The target is an HPt (histidine phosphotransfer) domain-containing protein from Rhodonellum, and the sequence shown may be just one domain of it. The site is a mostly helical surface where exposed hydrophobic side chains lie beside acidic ones. The binder is a nanobody, numbered sequentially along its chain rather than by an antibody scheme.

Target sequence: MIEDMVEGDEDFKSELVSAILHSLLELKEKYQEGATLQNAEIIQQIRHKTKPTLTMFGMERLTEVVNAGKVLIEEKGFEHTEFPKHLEDFLESIHLAIEFMKAYISLQEK

Starting nanobody: QVQLQESGGGLVAAGGSLRLSCAASGNTSRIVNMGWYRQAPGKERELVASITGRGRTNYADSVKGRFTISRDNAKNTVYLAMASLKPEDTAVYYCAAMSIERDPRDSSSYEIVVYWGQGTQVTVSS

In silico complex, binder last:
């Protein structure tokens, strides 16, 4: 996937992998901020910004969790009994995606 | 800095075919992926198909076997050949291009920028 996008250009590959990781870290930070502040607009903005990246790089589980979050927040709000479990699912999903990208960067450095 | 122009939408009977085109212009050298998204009324925009510079494709399950994405690298153009169209394929189809650009606040950092076309309507009558 990433290798196909950069076509053997190692510098461009490093730039792409770094940009993906940056996007995931921003998603994690803003999602947690929005949840803490109970601010749907913060989460909506970061979801809108990052979801094309998630879908185009094939991050299916994270995309599903983010989509489920939209429905839950808009229909039931942050105080609903389902929200803590949703946030836990998001944090698990984003953690796995971030760790995958960090491992990818570590292999490049060797 | 990247502009996308879609064409090829329209009205077609169920079972019919259409071919969408998306031409990219501007600073296209840093585009890493291009594809098609669609948005039906009242629904979220969803990925339909994407293609890399080496021609690796990805499709949504709902269109596999019916839609084919292809790319003409010399023209920076992607195509979506849609066959066996169904009423549920009715949507506005958007071309997207994903570019890796320097962060304007920190030239040692990179960010993903997604460019969108204006959208083209596809309507499949039953």
């Amino acid at each position: 996937m990433i290798e196909d996008m950069v076509e053997g250009d190692e510098d461009f590959k490093s730039e792409l992998v770094s940009a993906i990781l940056h996007s995931l870290l921003e998603l994690k930070e803003k999602y947690q901020e929005g949840a803490t502040l109970q601010n749907a607009e913060i989460i909506q903005q970061i979801r809108h910004k990052t979801k094309p990246t998630l879908t185009m790089f094939g991050m299916e589980r994270l995309t599903e969790v983010v989509n489920a979050g939209k429905v839950l927040i808009e229909e039931k709000g942050f105080e609903h009994t389902e929200f803590p479990k949703h946030l836990e699912d998001f944090l698990e999903s984003i953690h796995l995606a971030i760790e995958f990208m960090k491992a990818y960067i570590s292999l490049q450095e060797k | 800095q990247v502009q996308l122009q879609e064409s090829g939408g329209g009205l077609v009977a169920a079972g019919g075919s259409l071919r969408l085109s998306c031409a990219a212009s501007g600073n296209t050298s840093r585009i890493v992926n291009m594809g098609w998204y669609r948005q039906a009324p009242g629904k979220e925009r969803e990925l339909v198909a994407s293609i890399t510079g080496r021609g690796r494709t990805n499709y949504a399950d709902s269109v596999k076997g019916r839609f084919t994405i292809s790319r003409d690298n010399a023209k920076n153009t992607v195509y979506l050949a849609m066959a066996s169209l169904k009423p549920e394929d009715t949507a506005v189809y958007y071309c997207a291009a994903m570019s890796i650009e320097r962060d304007p606040r920190d030239s040692s950092s990179y960010e993903i920028v997604v460019y969108w076309g204006q959208g083209t309507q596809v309507t499949v009558s039953s």

Every structure and outcome here is computed, not measured. Each step makes mutations in the reference, the best design so far, and is compared with it. At the outset, the nanobody's CDR1 covers the target's Met5, Phe12 and Leu16, CDR2 meets Asp4 and Glu7, and CDR3 stretches from Glu15 to Phe57.

What does p.Arg30Phe do in CDR1?

Result: The design ranks about the same. The binder's Arg30 lies against the target's Phe12 and forms a salt bridge with Glu15, whereas phenylalanine finds no lasting contact. Framework Tyr37 also loses its hydrogen bonds to the target. These losses cost surprisingly little, but the starting design remains the reference.

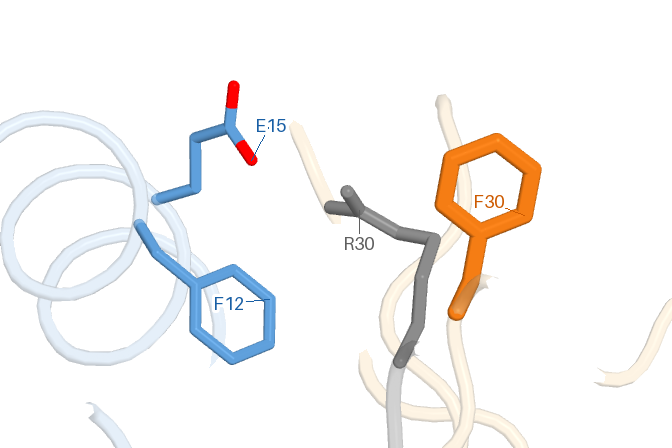
Close-up of p.Arg30Phe by the target's Phe12 and Glu15, with the old side chain gray, the new one orange and target residues blue. Throughout, dashed lines are the polar contacts of just the one model drawn; the discussion ignores those that don't recur across predictions.

How does p.Thr52Tyr + p.Tyr110Asn + p.Ile112Trp fare across CDR2 and CDR3?

Result: It ranks far worse and is dropped. In the reference, Thr52 touches the target's Asp4 and Met5, Tyr110 hydrogen-bonds to Glu15, and Ile112 rests on Ala19, Ile20 and Thr53. The mutant cannot be placed reliably, so its contacts are unknown. Crowding by the new aromatic rings is one possible cause.

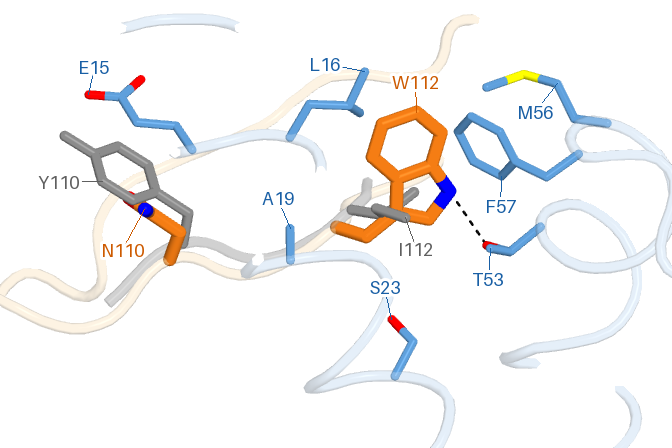
The mutations p.Ile112Trp and p.Tyr110Asn, with target residues including Glu15, Ala19 and Thr53.

What follows from p.Asn33Leu + p.Glu111Lys, in CDR1 and CDR3?

Result: The ranking is essentially unchanged, and so is the reference. Leucine keeps Asn33's contacts with the target's Met5 and Met56 but cannot hydrogen-bond to the Met56 backbone. Extra packing by the binder's Leu47 and Met98 may compensate. Position 111 only grazes the target's Ala19, whichever charge it carries.

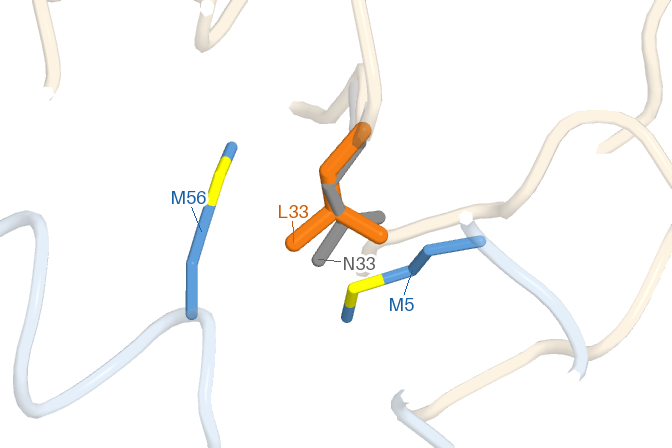
The mutation p.Asn33Leu beside the target's Met5 and Met56.

And p.Ser50Asn + p.Thr52Ser, both in CDR2?

Result: This pair ranks level with the reference and is not kept. Position 50 stays at the fringe of the interface, while Ser52 reaches the target's Asp4 and Met5 just as threonine does. A new backbone hydrogen bond between the binder's Arg54 and the target's Asp4 brings no evident benefit.

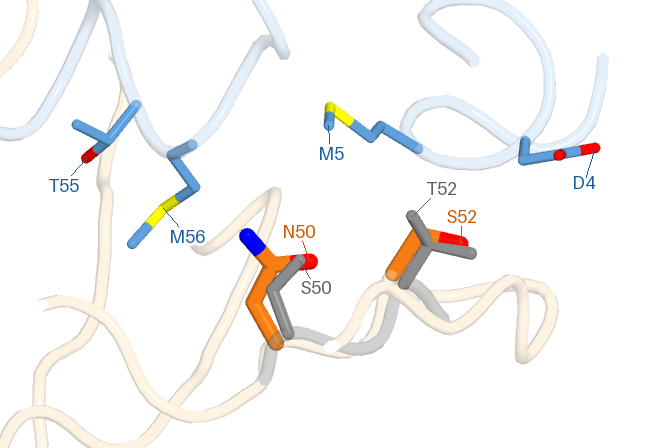
The mutations p.Thr52Ser and p.Ser50Asn, with the target's Asp4, Met5, Thr55 and Met56.

Where does p.Arg56Tyr + p.Tyr110Asp leave the design?

Result: It ranks about where it was, so the reference stands. In CDR2, Tyr56 still touches the target's Asp4 but gives up arginine's salt bridge and its contact with Met1. In CDR3, Asp110 replaces a hydrogen bond to the target's Glu15 with a nearby like charge. Both changes look unfavorable, and the contacts do not explain why they are tolerated.

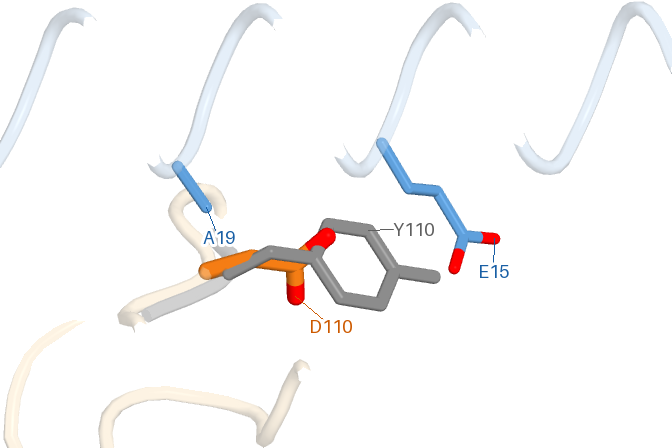
The mutation p.Tyr110Asp near the target's Glu15 and Ala19.

What happens with p.Arg56Asn + p.Met98Trp + p.Ile100Asp?

Result: The design ranks far worse, yields no trustworthy binding arrangement, and is discarded. In the reference, Arg56 pairs with the target's Asp4, while in CDR3 Met98 covers Thr53, Met56 and Phe57, and Ile100 covers Phe12, Glu15, Leu16 and Ala19. Burying aspartate among hydrophobic residues and beside a glutamate is plausibly costly, though tryptophan's bulk or the lost arginine could contribute.

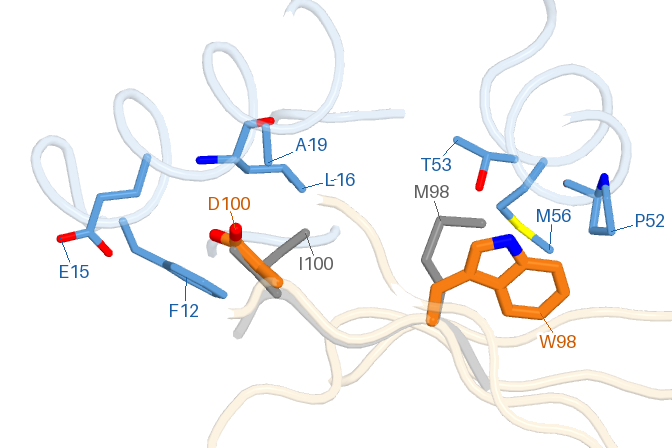
The mutations p.Ile100Asp and p.Met98Trp, with target residues including Phe12, Glu15, Leu16 and Met56.

How does p.Gly53Leu + p.Arg54Leu + p.Ile112Gln compare?

Result: It ranks worse, leaving the reference in place. Both CDR2 leucines touch the target's Glu7, and Leu54 also meets Asp4, but neither complements their charge. Gln112 retains isoleucine's packing and adds hydrogen bonds to the target's Ser23, Thr53 and Ala19 backbone. Polar groups must shed water to form such bonds, so the net gain may be small or negative.

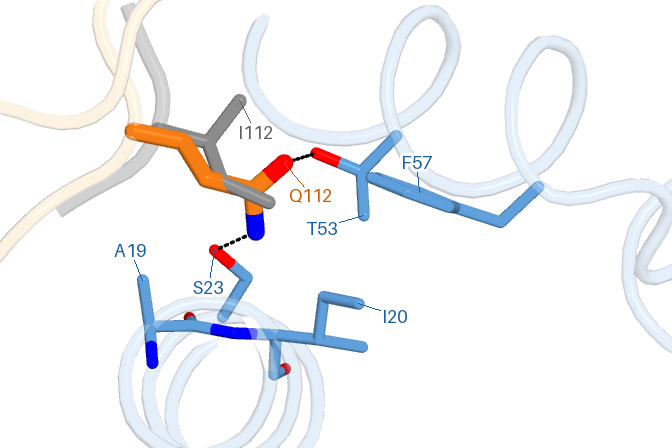
The mutation p.Ile112Gln among the target's Ala19, Ile20, Ser23 and Thr53.

What does p.Asn33Val do on its own?

Result: The design ranks far better and becomes the reference. Valine sits against the target's Met5 and Met56, without asparagine's backbone hydrogen bond. The binder's Leu47 and Ser50 now pack against Met56 too, and its Met98 reaches the target's Pro52. Leucine, tested alongside Lys111, gave similar contacts without the gain, so hydrophobicity alone seems insufficient. Valine's compact, branched shape may fit these methionines better.

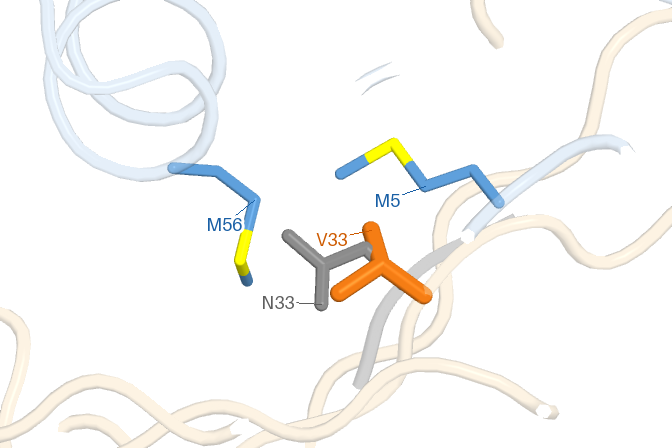
The mutation p.Asn33Val with the target's Met5 and Met56.

With Val33 in place, what comes of p.Gly53Arg + p.Met98Ile?

Result: The pair ranks better, and both mutations are carried forward. Where glycine hardly reaches the target, Arg53 forms a salt bridge with Glu7, hydrogen-bonds to the Met5 backbone and lies against both residues. Ile98 keeps the target's Met56 and Phe57 but releases Pro52 and Thr53. Arginine's match to this acidic edge is an attractive explanation, although the two mutations are not tested separately.

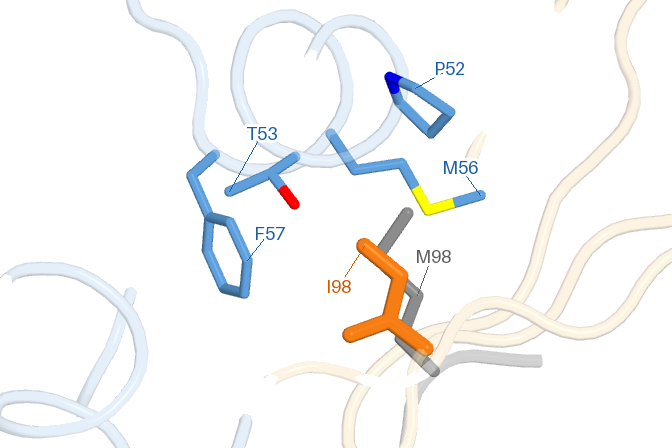
The mutation p.Met98Ile with the target's Pro52, Thr53, Met56 and Phe57.

What about p.Ala96Ser + p.Ile112Thr in CDR3?

Result: This design ranks far worse and is set aside. Ser96, like alanine, merely brushes the target's Met56. Thr112 keeps contact with the target's Ala19 but loses Ile20, hydrogen-bonding to Ser23 and Thr53 instead. Together with the glutamine variant, this suggests that polar bonds are a poor substitute for isoleucine here, though serine may share the blame.

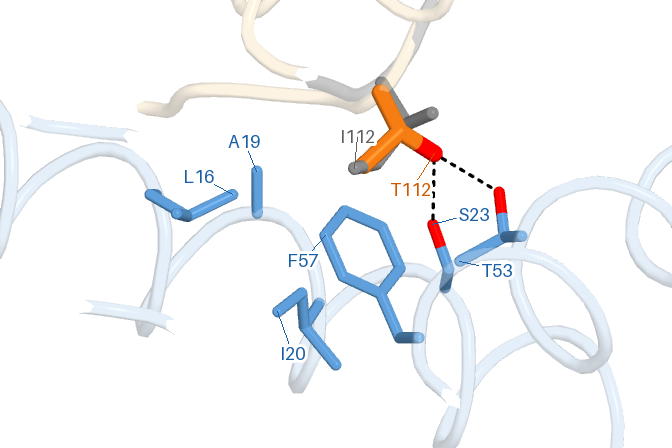
The mutation p.Ile112Thr with target residues including Ala19, Ile20, Ser23 and Thr53.

What is the effect of p.Asn58Lys in CDR2?

Result: No real change in rank follows, and Asn58 stays. Asparagine has no persistent target contact, while the longer lysine reaches the backbone of the target's Thr55. That hydrogen bond may be too exposed to water to add much.

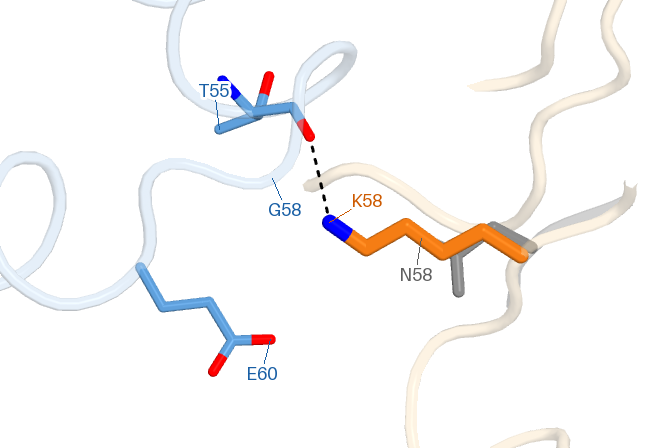
The mutation p.Asn58Lys near the target's Thr55, Gly58 and Glu60.

How does the design respond to p.Gly35Pro + p.Arg54Gln + p.Tyr110Ser?

Result: It ranks worse, and none of these is kept. In CDR1, Pro35 packs against the target's Met56, which glycine only skims, but the binder's Tyr37 loses that contact and its bond to the target's Pro52 backbone. Gln54 preserves arginine's contacts with the target's Asp4 and Glu7, without the positive charge. Ser110 still hydrogen-bonds to Glu15 but lacks tyrosine's packing. Lost charge or a proline-distorted strand could each be responsible.

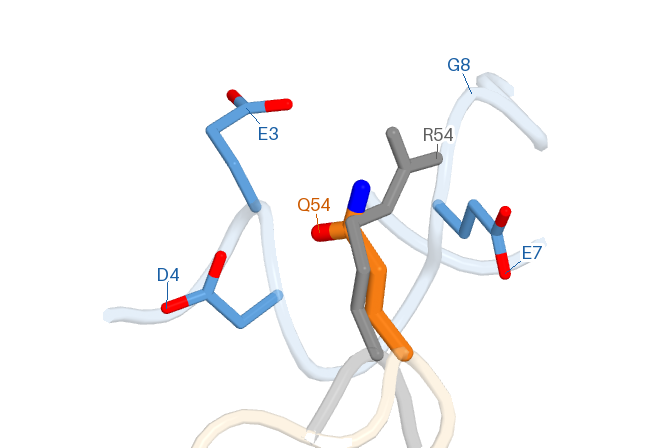
The mutation p.Arg54Gln by the target's Glu3, Asp4, Glu7 and Gly8.

What does p.Arg30His + p.Arg54Tyr bring?

Result: The mutant ranks worse than the reference, which is retained. His30 scarcely touches the target's Phe12 and loses the salt bridge to Glu15. Tyr54 spreads over the target's Asp4 through Glu7 but loses the backbone bond to Asp4, and neighboring Arg53 loses its salt bridge to Glu7. Since replacing Arg30 was tolerated earlier, the disturbance in CDR2 seems the likelier cause.

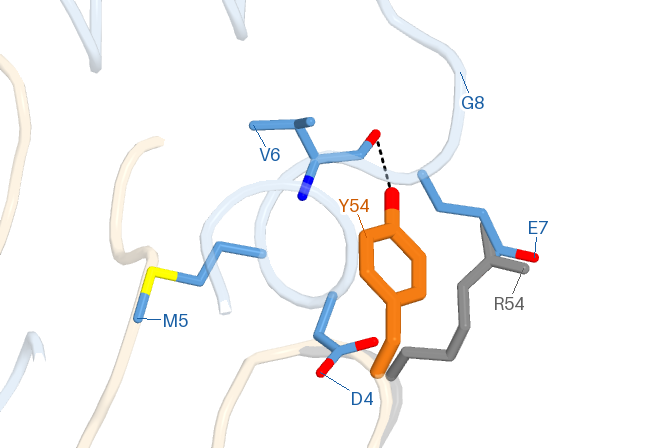
The mutation p.Arg54Tyr along the target's Asp4, Met5, Val6, Glu7 and Gly8.

Where does p.Met34Tyr + p.Ile100Val + p.Glu111Ile land?

Result: It ranks better, making this the new reference. Position 34 in CDR1 remains marginal to the target's Met56. The smaller Val100 lets go of the target's Ala19 but holds Phe12, Glu15 and Leu16. Ile111 packs against the target's His22, whereas glutamate only grazes Ala19. That contact and the removal of an acid near an acidic target may help, but the credit cannot be divided.

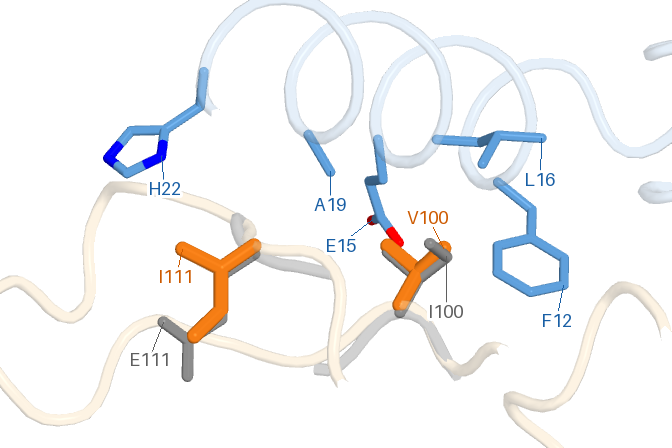
The mutations p.Ile100Val and p.Glu111Ile with the target's Phe12, Glu15, Leu16, Ala19 and His22.

What is the outcome of p.Arg30Asn + p.Val32Ile + p.Ala96Glu?

Result: The design ranks far worse and is abandoned. Asn30 loses arginine's hold on the target's Phe12 and Glu15. Ile32 keeps Phe12 and Leu16 but exchanges Met5 for Phe57. Glu96 puts a charge near the target's nonpolar Pro52 and Met56, and the binder's Tyr37 loses its hydrogen bonds and its packing on Met56. An acid poorly accommodated at 96 is a plausible, unisolated cause.

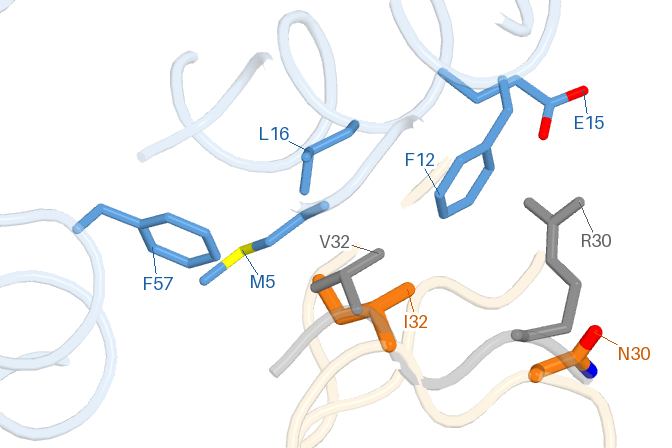
The mutations p.Val32Ile and p.Arg30Asn with the target's Met5, Phe12, Glu15, Leu16 and Phe57.

And what does p.Tyr34Glu do?

Result: The two designs rank about equally, so Tyr34 stays. Either side chain makes only glancing contact with the target's Met56. This tolerance suggests that the earlier gain owes more to Val100 or Ile111 than to the tyrosine.

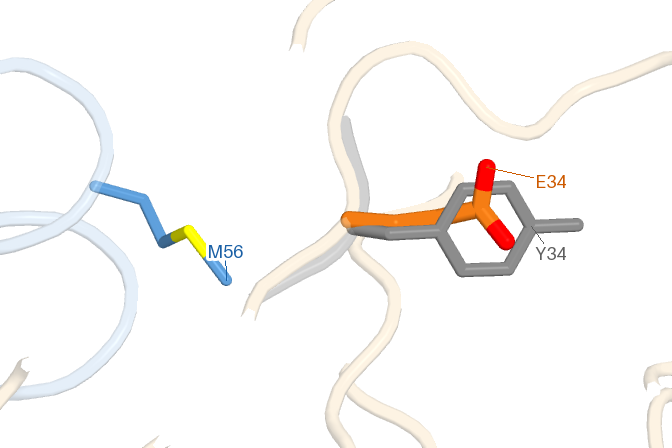
The mutation p.Tyr34Glu beside the target's Met56.

The best design overall carries p.Asn33Val + p.Met34Tyr + p.Gly53Arg + p.Met98Ile + p.Ile100Val + p.Glu111Ile. It ranks far better than the start, and its interface is predicted with confidence.

Final nanobody: QVQLQESGGGLVAAGGSLRLSCAASGNTSRIVVYGWYRQAPGKERELVASITRRGRTNYADSVKGRFTISRDNAKNTVYLAMASLKPEDTAVYYCAAISVERDPRDSSSYIIVVYWGQGTQVTVSS

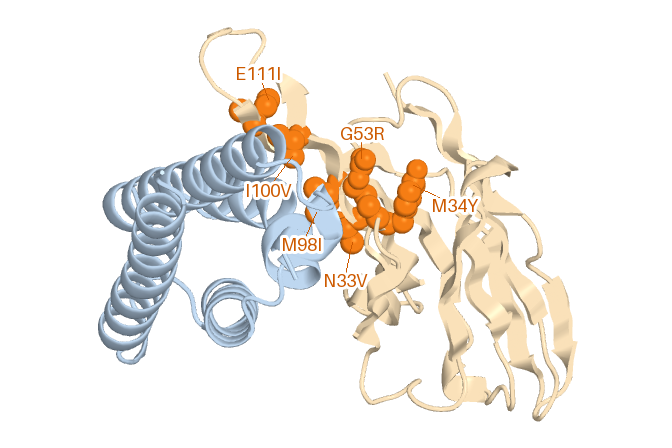
The whole final complex, with the target pale blue, the binder pale orange and side chains that differ from the start as orange spheres.

What, then, does this target want? The predictions favor compact hydrophobic side chains over its Met5, Phe12, Leu16, Met56 and Phe57, supplied by the binder's Val32, Val33, Ile98 and Val100. Val33 has the clearest support, as the only improvement made alone. They also favor isoleucines at binder positions 111 and 112, facing the target's His22, Ala19 and Ile20, and arginines at 53 and 54, facing its acidic Glu7 and Asp4. Framework Tyr37 completes the modelled interface at the target's Pro52, Thr55 and Met56, while binder positions 30, 34, 56, 58 and 110 appear more forgiving.

With the caution that these mutations were all tested in combination, the predictions argue against bulky rings at binder positions 52, 98 and 112, polar or acidic residues at 96, 100 and 112, and replacing Arg54. Added hydrogen bonds alone do not lift the ranking, and what the predictions favor is a close nonpolar fit with positive charge along the target's acidic edge.